The target is 7,8-dihydroneopterin aldolase from an Acidobacteriota bacterium.

Target sequence: MTGEISVRGIRFHAFHGLTKLERKIGVRHRVDVDLVAPIGRAAESDRVEDTIDYRQVHDLVVKIGRENSFHLIETLAVRIARELLSTFSCERVRVAVQKETPVVDGIVDSVGVSVTLDRETT

Starting nanobody, numbered sequentially like the target: EVQLVESGGGLVQTGDSLRLSCAASGSISSDYSMAWFRQAPGKQRELVARVSFTGFTIYADFAKVRFTISRDTAKQTVYLQMSSLRPEDTAVYYCAVNELLGEYWGQGTQVTVSS

Co-folded model of the target and the binder:
């Protein structure tokens, strides 16, 4: 049995961007993660050891987000997606990254990117 | 093909320490995790610890205090430092690599802890 595990609204302050302002002062980021994984064993055992612990997903995302300073949020999104897919037993990961206070000449609510990676067949 | 070779297992006494190592040969993508699992006779294989490409660690509850996972990315090698070993730690310990293209497993190394 396959299910989707979601960790949405992960927020942190970080220094991703092209502008000196973004890289020096930073902006607020939001990350949403959706993982497609087997959930059948966990549904029968009721044990966290048999599923993906979403607390660990959250902590890994925040670690990647805070410990790097990329020029593009595309790079951040792909890096998060690759590390999630390689760290957890999931078939697909979707990562959406937004800057909630984007540095643009104008008024927008946010700018963002979404990536989806599938585990290739062995 | 990726091949994993575990070493460092053996027979030890209760309270002893032991360091397992596992080297991966062959081409692996740059973004991979390495892990240790164990399987005691008649039991299911269980995660001991995992370390991500950037050093994020995951430990099973039984391992949190007594075991330490680490990796050397240049050598494609993962280590498990086990301390204060107990008879219930007796198992075959397996190395695993998880990457985008799949999972790879070693043949295992036996750890036996006598009282």
């Amino acid at each position: 049995m396959t299910g989707e595990i979601s960790v949405r609204g992960i927020r942190f302050h970080a220094f991703h961007g092209l502008t000196k302002l973004e890289r020096k002062i930073g902006v607020r980021h939001r990350v949403d993660v959706d993982l497609v994984a087997p959930i059948g064993r966990a549904a029968e055992s009721d044990r966290v050891e048999d599923t993906i612990d979403y607390r660990q997903v959250h902590d890994l995302v925040v670690k990647i987000g805070r410990e790097n300073s990329f020029h593009l949020i595309e790079t951040l999104a792909v890096r998060i997606a690759r590390e999630l897919l390689s760290t957890f037993s999931c078939e697909r990961v979707r990562v959406a990254v937004q800057k909630e206070t984007p540095v643009v000449d104008g008024i927008v609510d946010s700018v963002g990117v979404s990536v989806t990676l599938d585990r290739e067949t062995t | 093909e990726v091949q994993l070779v575990e070493s460092g297992g053996g027979l030890v006494q209760t309270g002893d320490s032991l360091r397992l190592s596992c080297a991966a040969s062959g081409s692996i993508s740059s973004d991979y995790s390495m892990a240790w699992f164990r399987q005691a006779p008649g039991k299911q294989r269980e995660l001991v610890a995992r370390v991500s490409f950037t050093g994020f660690t995951i430990y099973a509850d039984f391992a949190k205090v007594r075991f330490t996972i680490s990796r050397d990315t240049a050598k494609q090698t993962v280590y498990l430092q086990m301390s204060s070993l107990r008879p219930e730690d007796t198992a075959v310990y397996y190395c695993a690599v998880n990457e985008l293209l799949g999972e790879y497993w070693g043949q295992g190394t036996q750890v036996t802890v006598s009282s």

All structures and binding changes here come from computer predictions of each variant's interface, and none was measured.

The first round changed the nanobody's glycine 55 to valine, in CDR2, where the glycine only grazed the target's Lys63. Owing to this edit, the complex was predicted to be neither stronger nor weaker. Valine grazed the same lysine, so the added bulk apparently found little to grip. Glycine stayed.

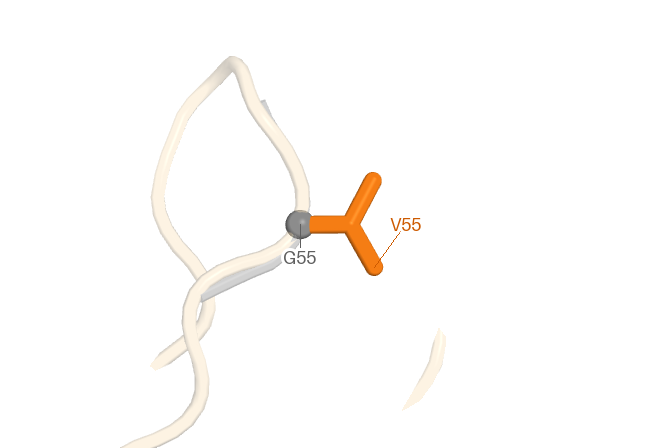
Glycine 55 to valine, with old side chains in gray, new in orange and target residues in blue, though none is near enough to be drawn here. In every panel, a dashed line is a polar contact in that particular model; the discussion ignores those that don't recur across predictions.

Next came aspartate 31 to glutamate, in CDR1. The aspartate lay against the target's Arg82 and formed a salt bridge with it. The predicted outcome was no real change in binding. Glutamate kept both interactions, suggesting that the flexible arginine could meet a negative charge at either length. The edit was not kept.

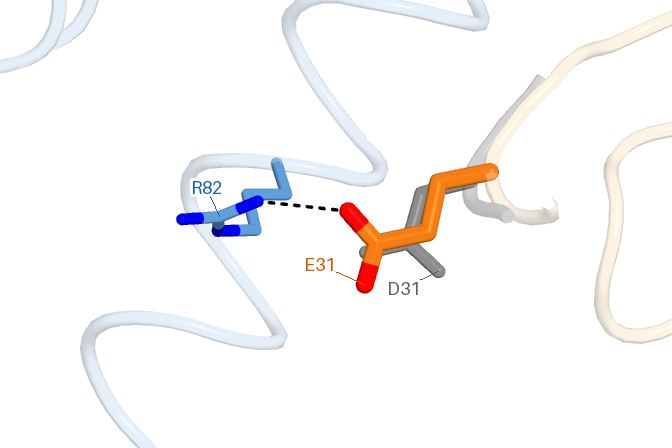
Aspartate 31 to glutamate, beside the target's Arg82.

The third round changed serine 33 to glycine, removing a CDR1 side chain that hydrogen-bonded to the backbone of the target's Ser86. Predicted binding under this edit was impaired. The variant could not be placed reliably on the target, probably because glycine has no hydroxyl for that bond and also loosens the chain. Serine stayed.

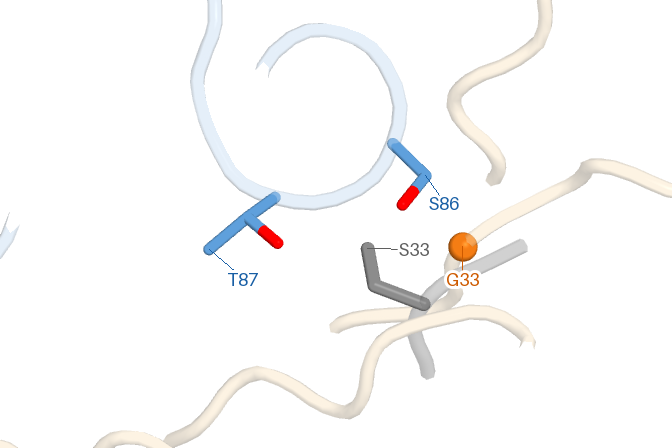
Serine 33 to glycine, near the target's Ser86 and Thr87.

In CDR2, the next edit was phenylalanine 53 to tryptophan. The phenylalanine made only glancing contact with the target's Glu83. With tryptophan, the modelled complex held about as well as before. The larger ring rested against the target's Arg79 and the residue hydrogen-bonded to Glu83, but these additions brought no net benefit, and the edit was set aside.

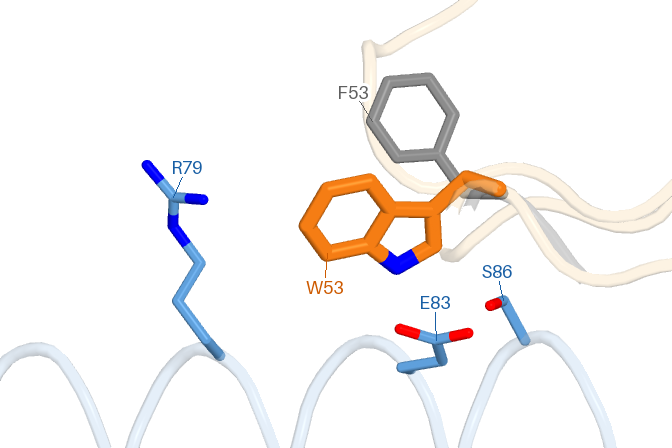
Phenylalanine 53 to tryptophan, with the target's Arg79, Glu83 and Ser86.

The fifth round changed serine 33 to leucine, again replacing the partner of the target's Ser86 backbone. The outcome was a predicted loss of binding, with no dependable bound arrangement. Since both a smaller residue and a larger, greasy one had fared worse, the likely requirement was the compact hydroxyl of serine, which was retained.

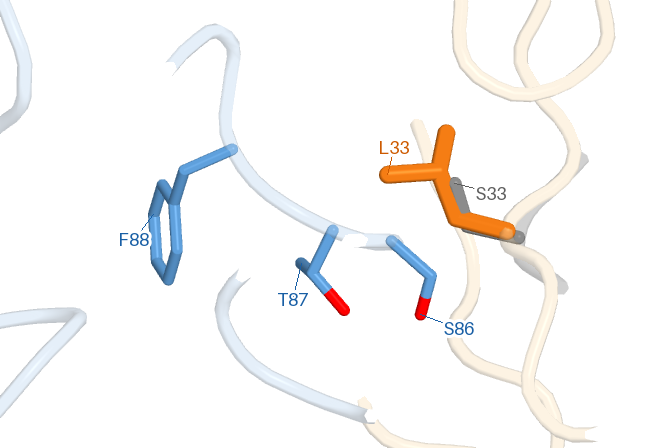
Serine 33 to leucine, laid onto the earlier design's pose, with the target's Ser86, Thr87 and Phe88.

In CDR3, asparagine 98 to valine replaced an amide that hydrogen-bonded to the target's Arg119 and to the backbone of its Ser86. Binding was computed to suffer, and the nanobody's placement became uncertain. Valine's side chain cannot form hydrogen bonds, so it probably left the target's polar groups here without a partner. The edit was dropped.

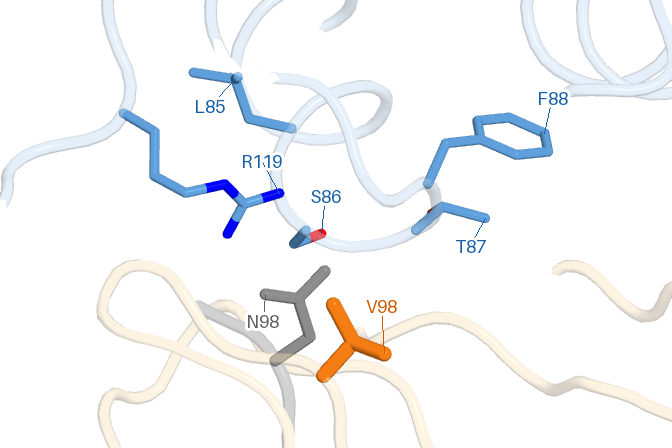
Asparagine 98 to valine, facing the target's Leu85 through Phe88 and Arg119.

The seventh round changed leucine 100 to aspartate. This CDR3 leucine nestled against the target's Leu85, while its backbone hydrogen-bonded to that of the target's Glu120. Owing to the edit, the predicted complex weakened and had no well-defined geometry. A charged group is costly to strip of water, and it was presumably a poor substitute in a contact between two leucines. Leucine stayed.

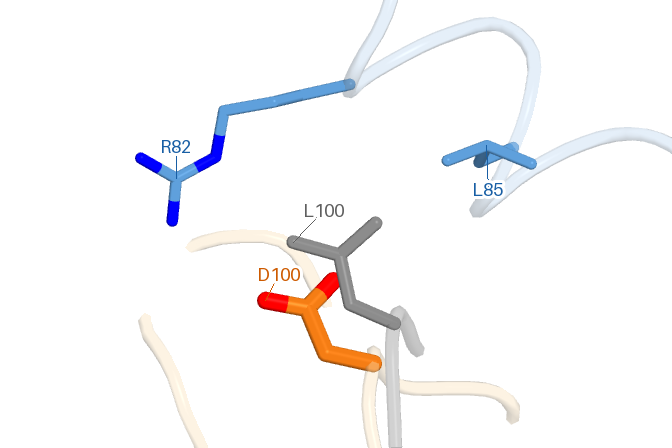
Leucine 100 to aspartate, near the target's Arg82 and Leu85.

Then came phenylalanine 56 to tyrosine, in CDR2. The original ring lay across Gln56, Asp59, Leu60 and Lys63 on a target helix. The expected outcome was weaker binding, and no trustworthy placement emerged. Tyrosine adds only a hydroxyl, which suggests that this snug site had no room or no partner for it. Phenylalanine was retained.

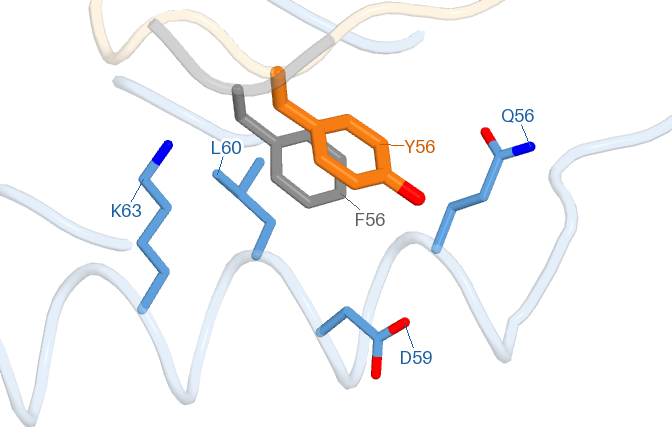
Phenylalanine 56 to tyrosine, against the target's Gln56, Asp59, Leu60 and Lys63.

The ninth round changed phenylalanine 53 to isoleucine, at the position that just brushed the target's Glu83. Predicted binding under this edit was improved. Isoleucine brushed Glu83 just as lightly, so the contacts did not explain the gain, although a smaller, branched residue may have suited the loop better than either aromatic ring. This variant became the best design so far.

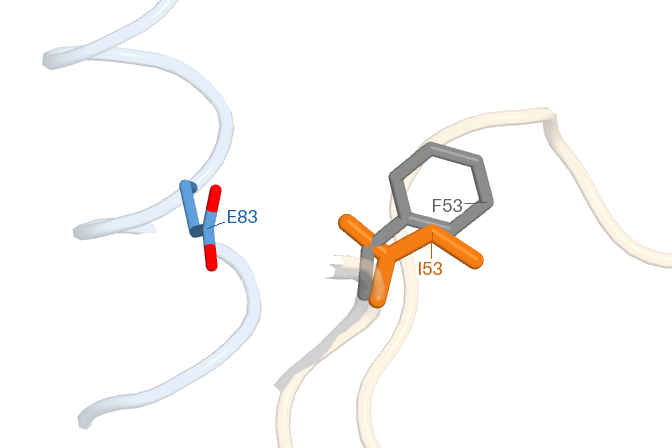
Phenylalanine 53 to isoleucine, beside the target's Glu83.

On that background, arginine 50 to valine shortened a CDR2 side chain that leaned on the target's Thr87. With this edit, the modelled complex weakened sharply and lost any reliable arrangement. Valine probably could not reach the threonine, and it lacked the polar tip that had hydrogen-bonded to the Thr87 backbone in the starting design. Arginine stayed.

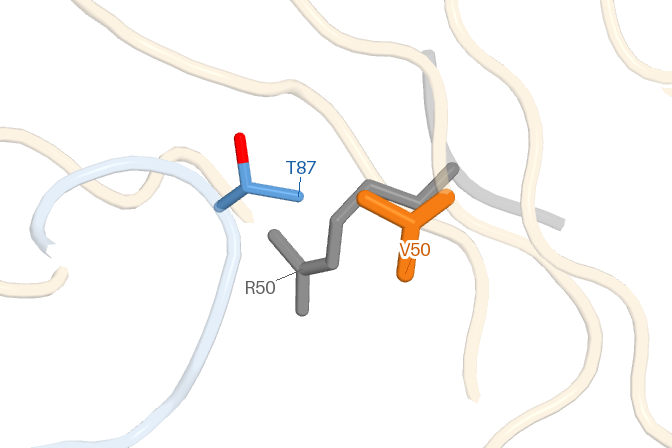
Arginine 50 to valine, near the target's Thr87.

The eleventh round changed serine 52 to alanine, also in CDR2. The serine sat against the target's Glu83 and hydrogen-bonded to it. The outcome was a large predicted loss of binding, with the nanobody's position left unresolved. Alanine differs only in lacking the hydroxyl, so the bond to the glutamate was probably an important anchor. The edit was rejected.

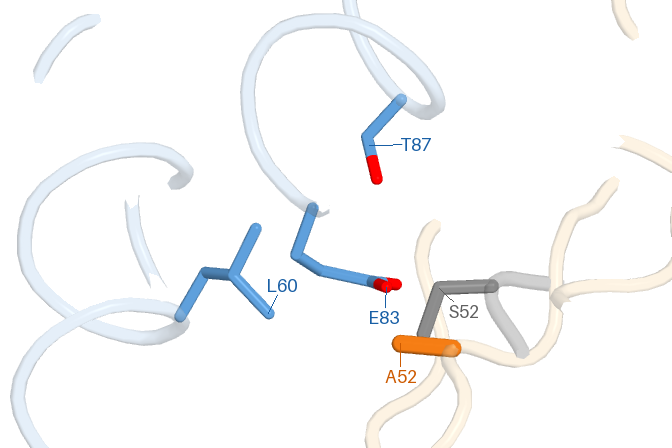
Serine 52 to alanine, with the target's Leu60, Glu83 and Thr87.

Next, asparagine 98 to arginine replaced the residue that bonded to the target's Ser86 backbone and Arg119. Binding was predicted to improve. The arginine stretched along the target's Ser86, Phe88 and Ser89 and hydrogen-bonded to the backbone of Thr87, while the nanobody's Ile53 settled against Glu83. Unlike valine, arginine could still bond to the target backbone, and its broader contact apparently outweighed the nearby positive charge of Arg119. The edit joined Ile53 in the best design so far.

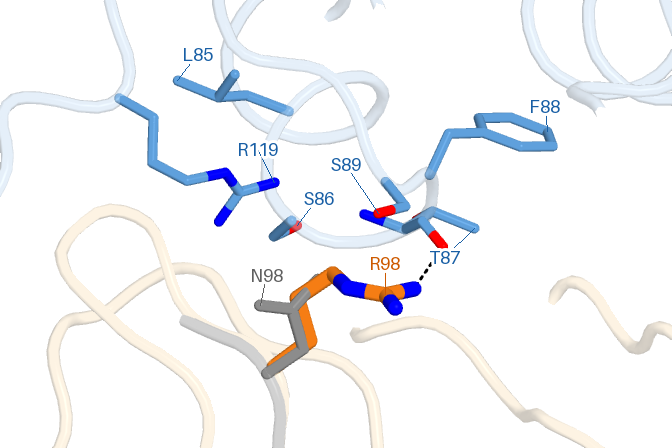
Asparagine 98 to arginine, facing the target's Leu85 through Ser89 and Arg119.

The thirteenth round changed threonine 54 to lysine. This CDR2 threonine touched the target's Glu83 and hydrogen-bonded to both Glu83 and Lys63, also engaging the lysine through its backbone. Owing to the edit, the computed complex became much weaker, with no credible bound geometry. A short hydroxyl side chain can both donate and accept hydrogen bonds, whereas lysine probably overshot the site and brought a like charge toward Lys63. Threonine stayed.

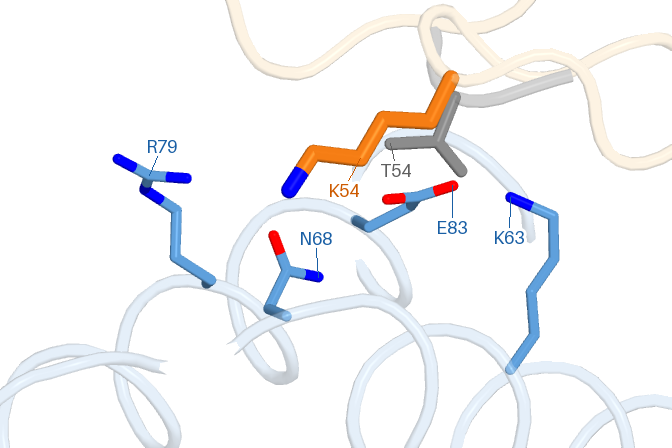
Threonine 54 to lysine, laid onto the earlier design's pose, with the target's Lys63, Asn68, Arg79 and Glu83.

In CDR3, leucine 101 to valine trimmed a residue that by then rested on Thr122, at the end of the target chain. The predicted outcome was essentially unchanged binding. Valine merely skimmed the target's Arg119 and Glu120, suggesting that the leucine's contact had contributed little. The edit was not carried forward.

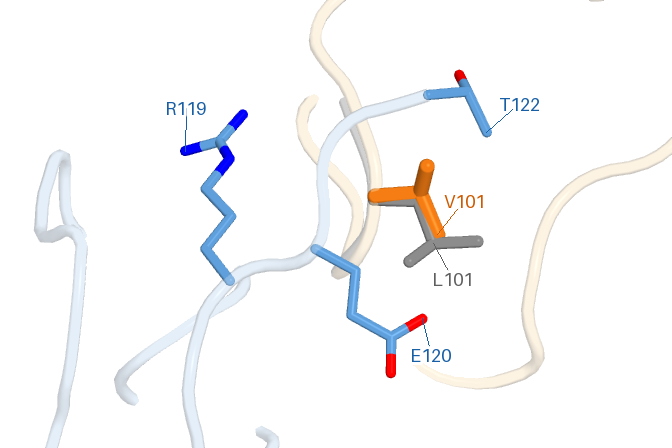
Leucine 101 to valine, near the target's Arg119, Glu120 and Thr122.

The fifteenth round changed glutamate 99 to aspartate. This CDR3 residue hydrogen-bonded through its backbone to the target's Arg119. Modelled binding under the edit was improved. Aspartate made the same bond, leaving no change in its contacts to account for the gain, though the shorter acid may have helped steady the loop. It was added to the best design so far.

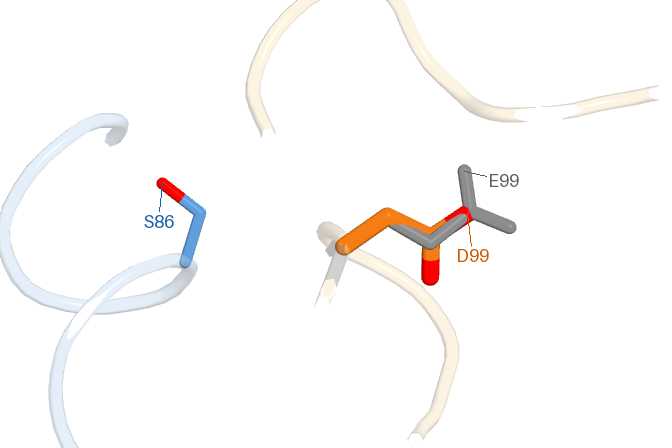
Glutamate 99 to aspartate, near the target's Ser86.

That residue, with its backbone bond to the target's Arg119, was then edited from aspartate 99 to proline. As a result, the complex was predicted to weaken. The bond to Arg119 survived, but the nanobody's Ser30 lost a hydrogen bond to the target's Arg82. Proline's rigid ring may have shifted how the loops sat on the target. Aspartate was kept.

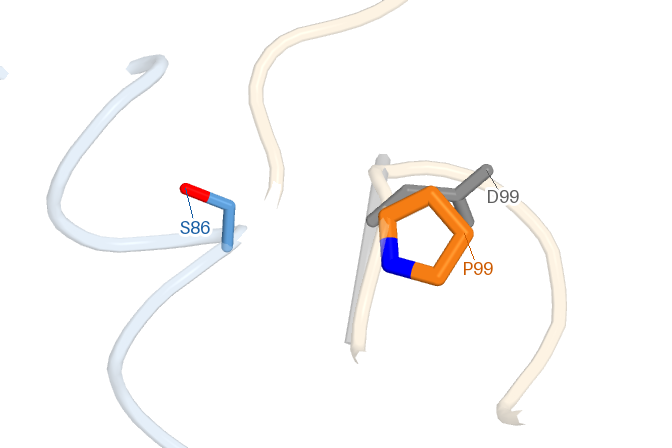
Aspartate 99 to proline, near the target's Ser86.

The seventeenth round changed arginine 50 to tyrosine, putting a ring where the arginine met the target's Thr87. The outcome was a steep fall in predicted binding, and the variant had no settled position. Neither small valine nor bulky tyrosine had stood in for arginine, which pointed to a need for its flexible reach, its charged tip, or both. Arginine stayed.

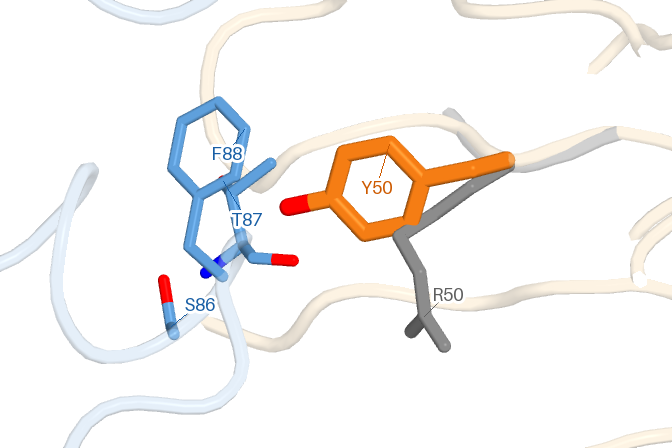
Arginine 50 to tyrosine, laid onto the earlier design's pose, with the target's Ser86, Thr87 and Phe88.

Another round changed phenylalanine 56 to leucine, replacing the ring that spanned the target's Gln56, Asp59, Leu60 and Lys63. Predicted binding under this edit was severely impaired. Leucine kept the latter three contacts but no longer reached Gln56. The nanobody's Thr54 also lost a hydrogen bond to Lys63, while gaining one through its backbone to Glu83. Taken with the tyrosine result, this suggested that the site fitted an unsubstituted aromatic ring closely. Phenylalanine stayed.

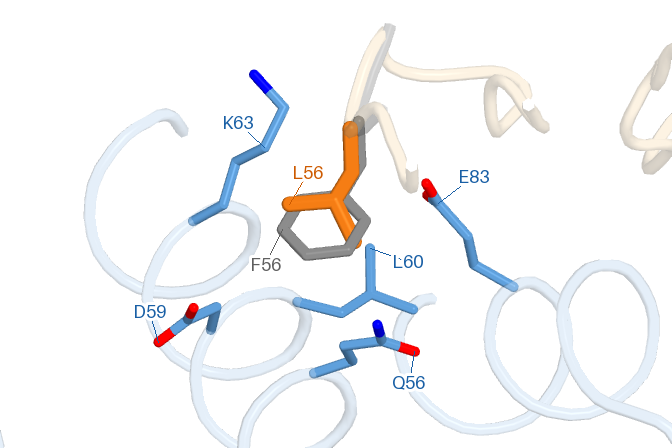
Phenylalanine 56 to leucine, with the target's Gln56, Asp59, Leu60, Lys63 and Glu83.

The best design overall combined phenylalanine 53 to isoleucine, asparagine 98 to arginine and glutamate 99 to aspartate. Its interface was modelled with confidence, and its predicted binding was far better than that of the starting nanobody.

Final sequence: EVQLVESGGGLVQTGDSLRLSCAASGSISSDYSMAWFRQAPGKQRELVARVSITGFTIYADFAKVRFTISRDTAKQTVYLQMSSLRPEDTAVYYCAVRDLLGEYWGQGTQVTVSS

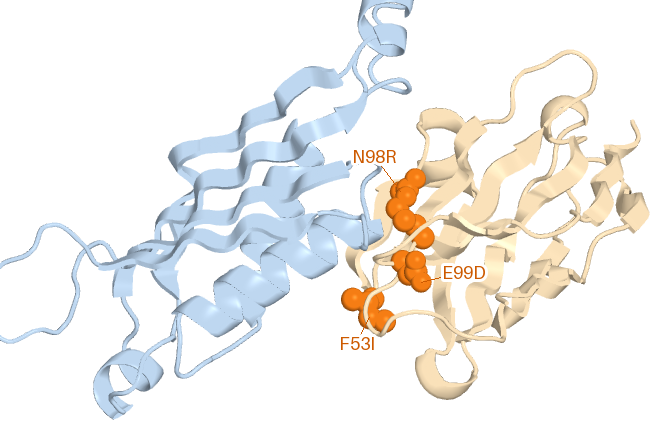
The whole final complex, with the target in pale blue, the nanobody in pale orange and the side chains that differ from the start as orange spheres.

Against this target, the predictions favored a closely fitted CDR2. The nanobody's Phe56 covered the helix from Gln56 to Lys63, while its Ile58, never varied, met the target's Gln56 and Phe88. Small hydroxyl residues, Ser52 and Thr54, served the target's Glu83 and Lys63, and the long Arg50 reached its Thr87. In the other loops, the predictions favored Ser33 and Arg98 for bonding to the target backbone at Ser86 and Thr87, hydrophobic Leu100 against the target's Leu85, and either acid at position 31 opposite its Arg82. Isoleucine at 53 and aspartate at 99 were preferred for less evident reasons, while positions 55 and 101 tolerated valine.

The predictions argued against removing the anchoring hydroxyls, enlarging or shrinking the ring at 56, and replacing Arg50. They also disfavored lysine at 54, valine at 98, proline at 99 and a negative charge at 100.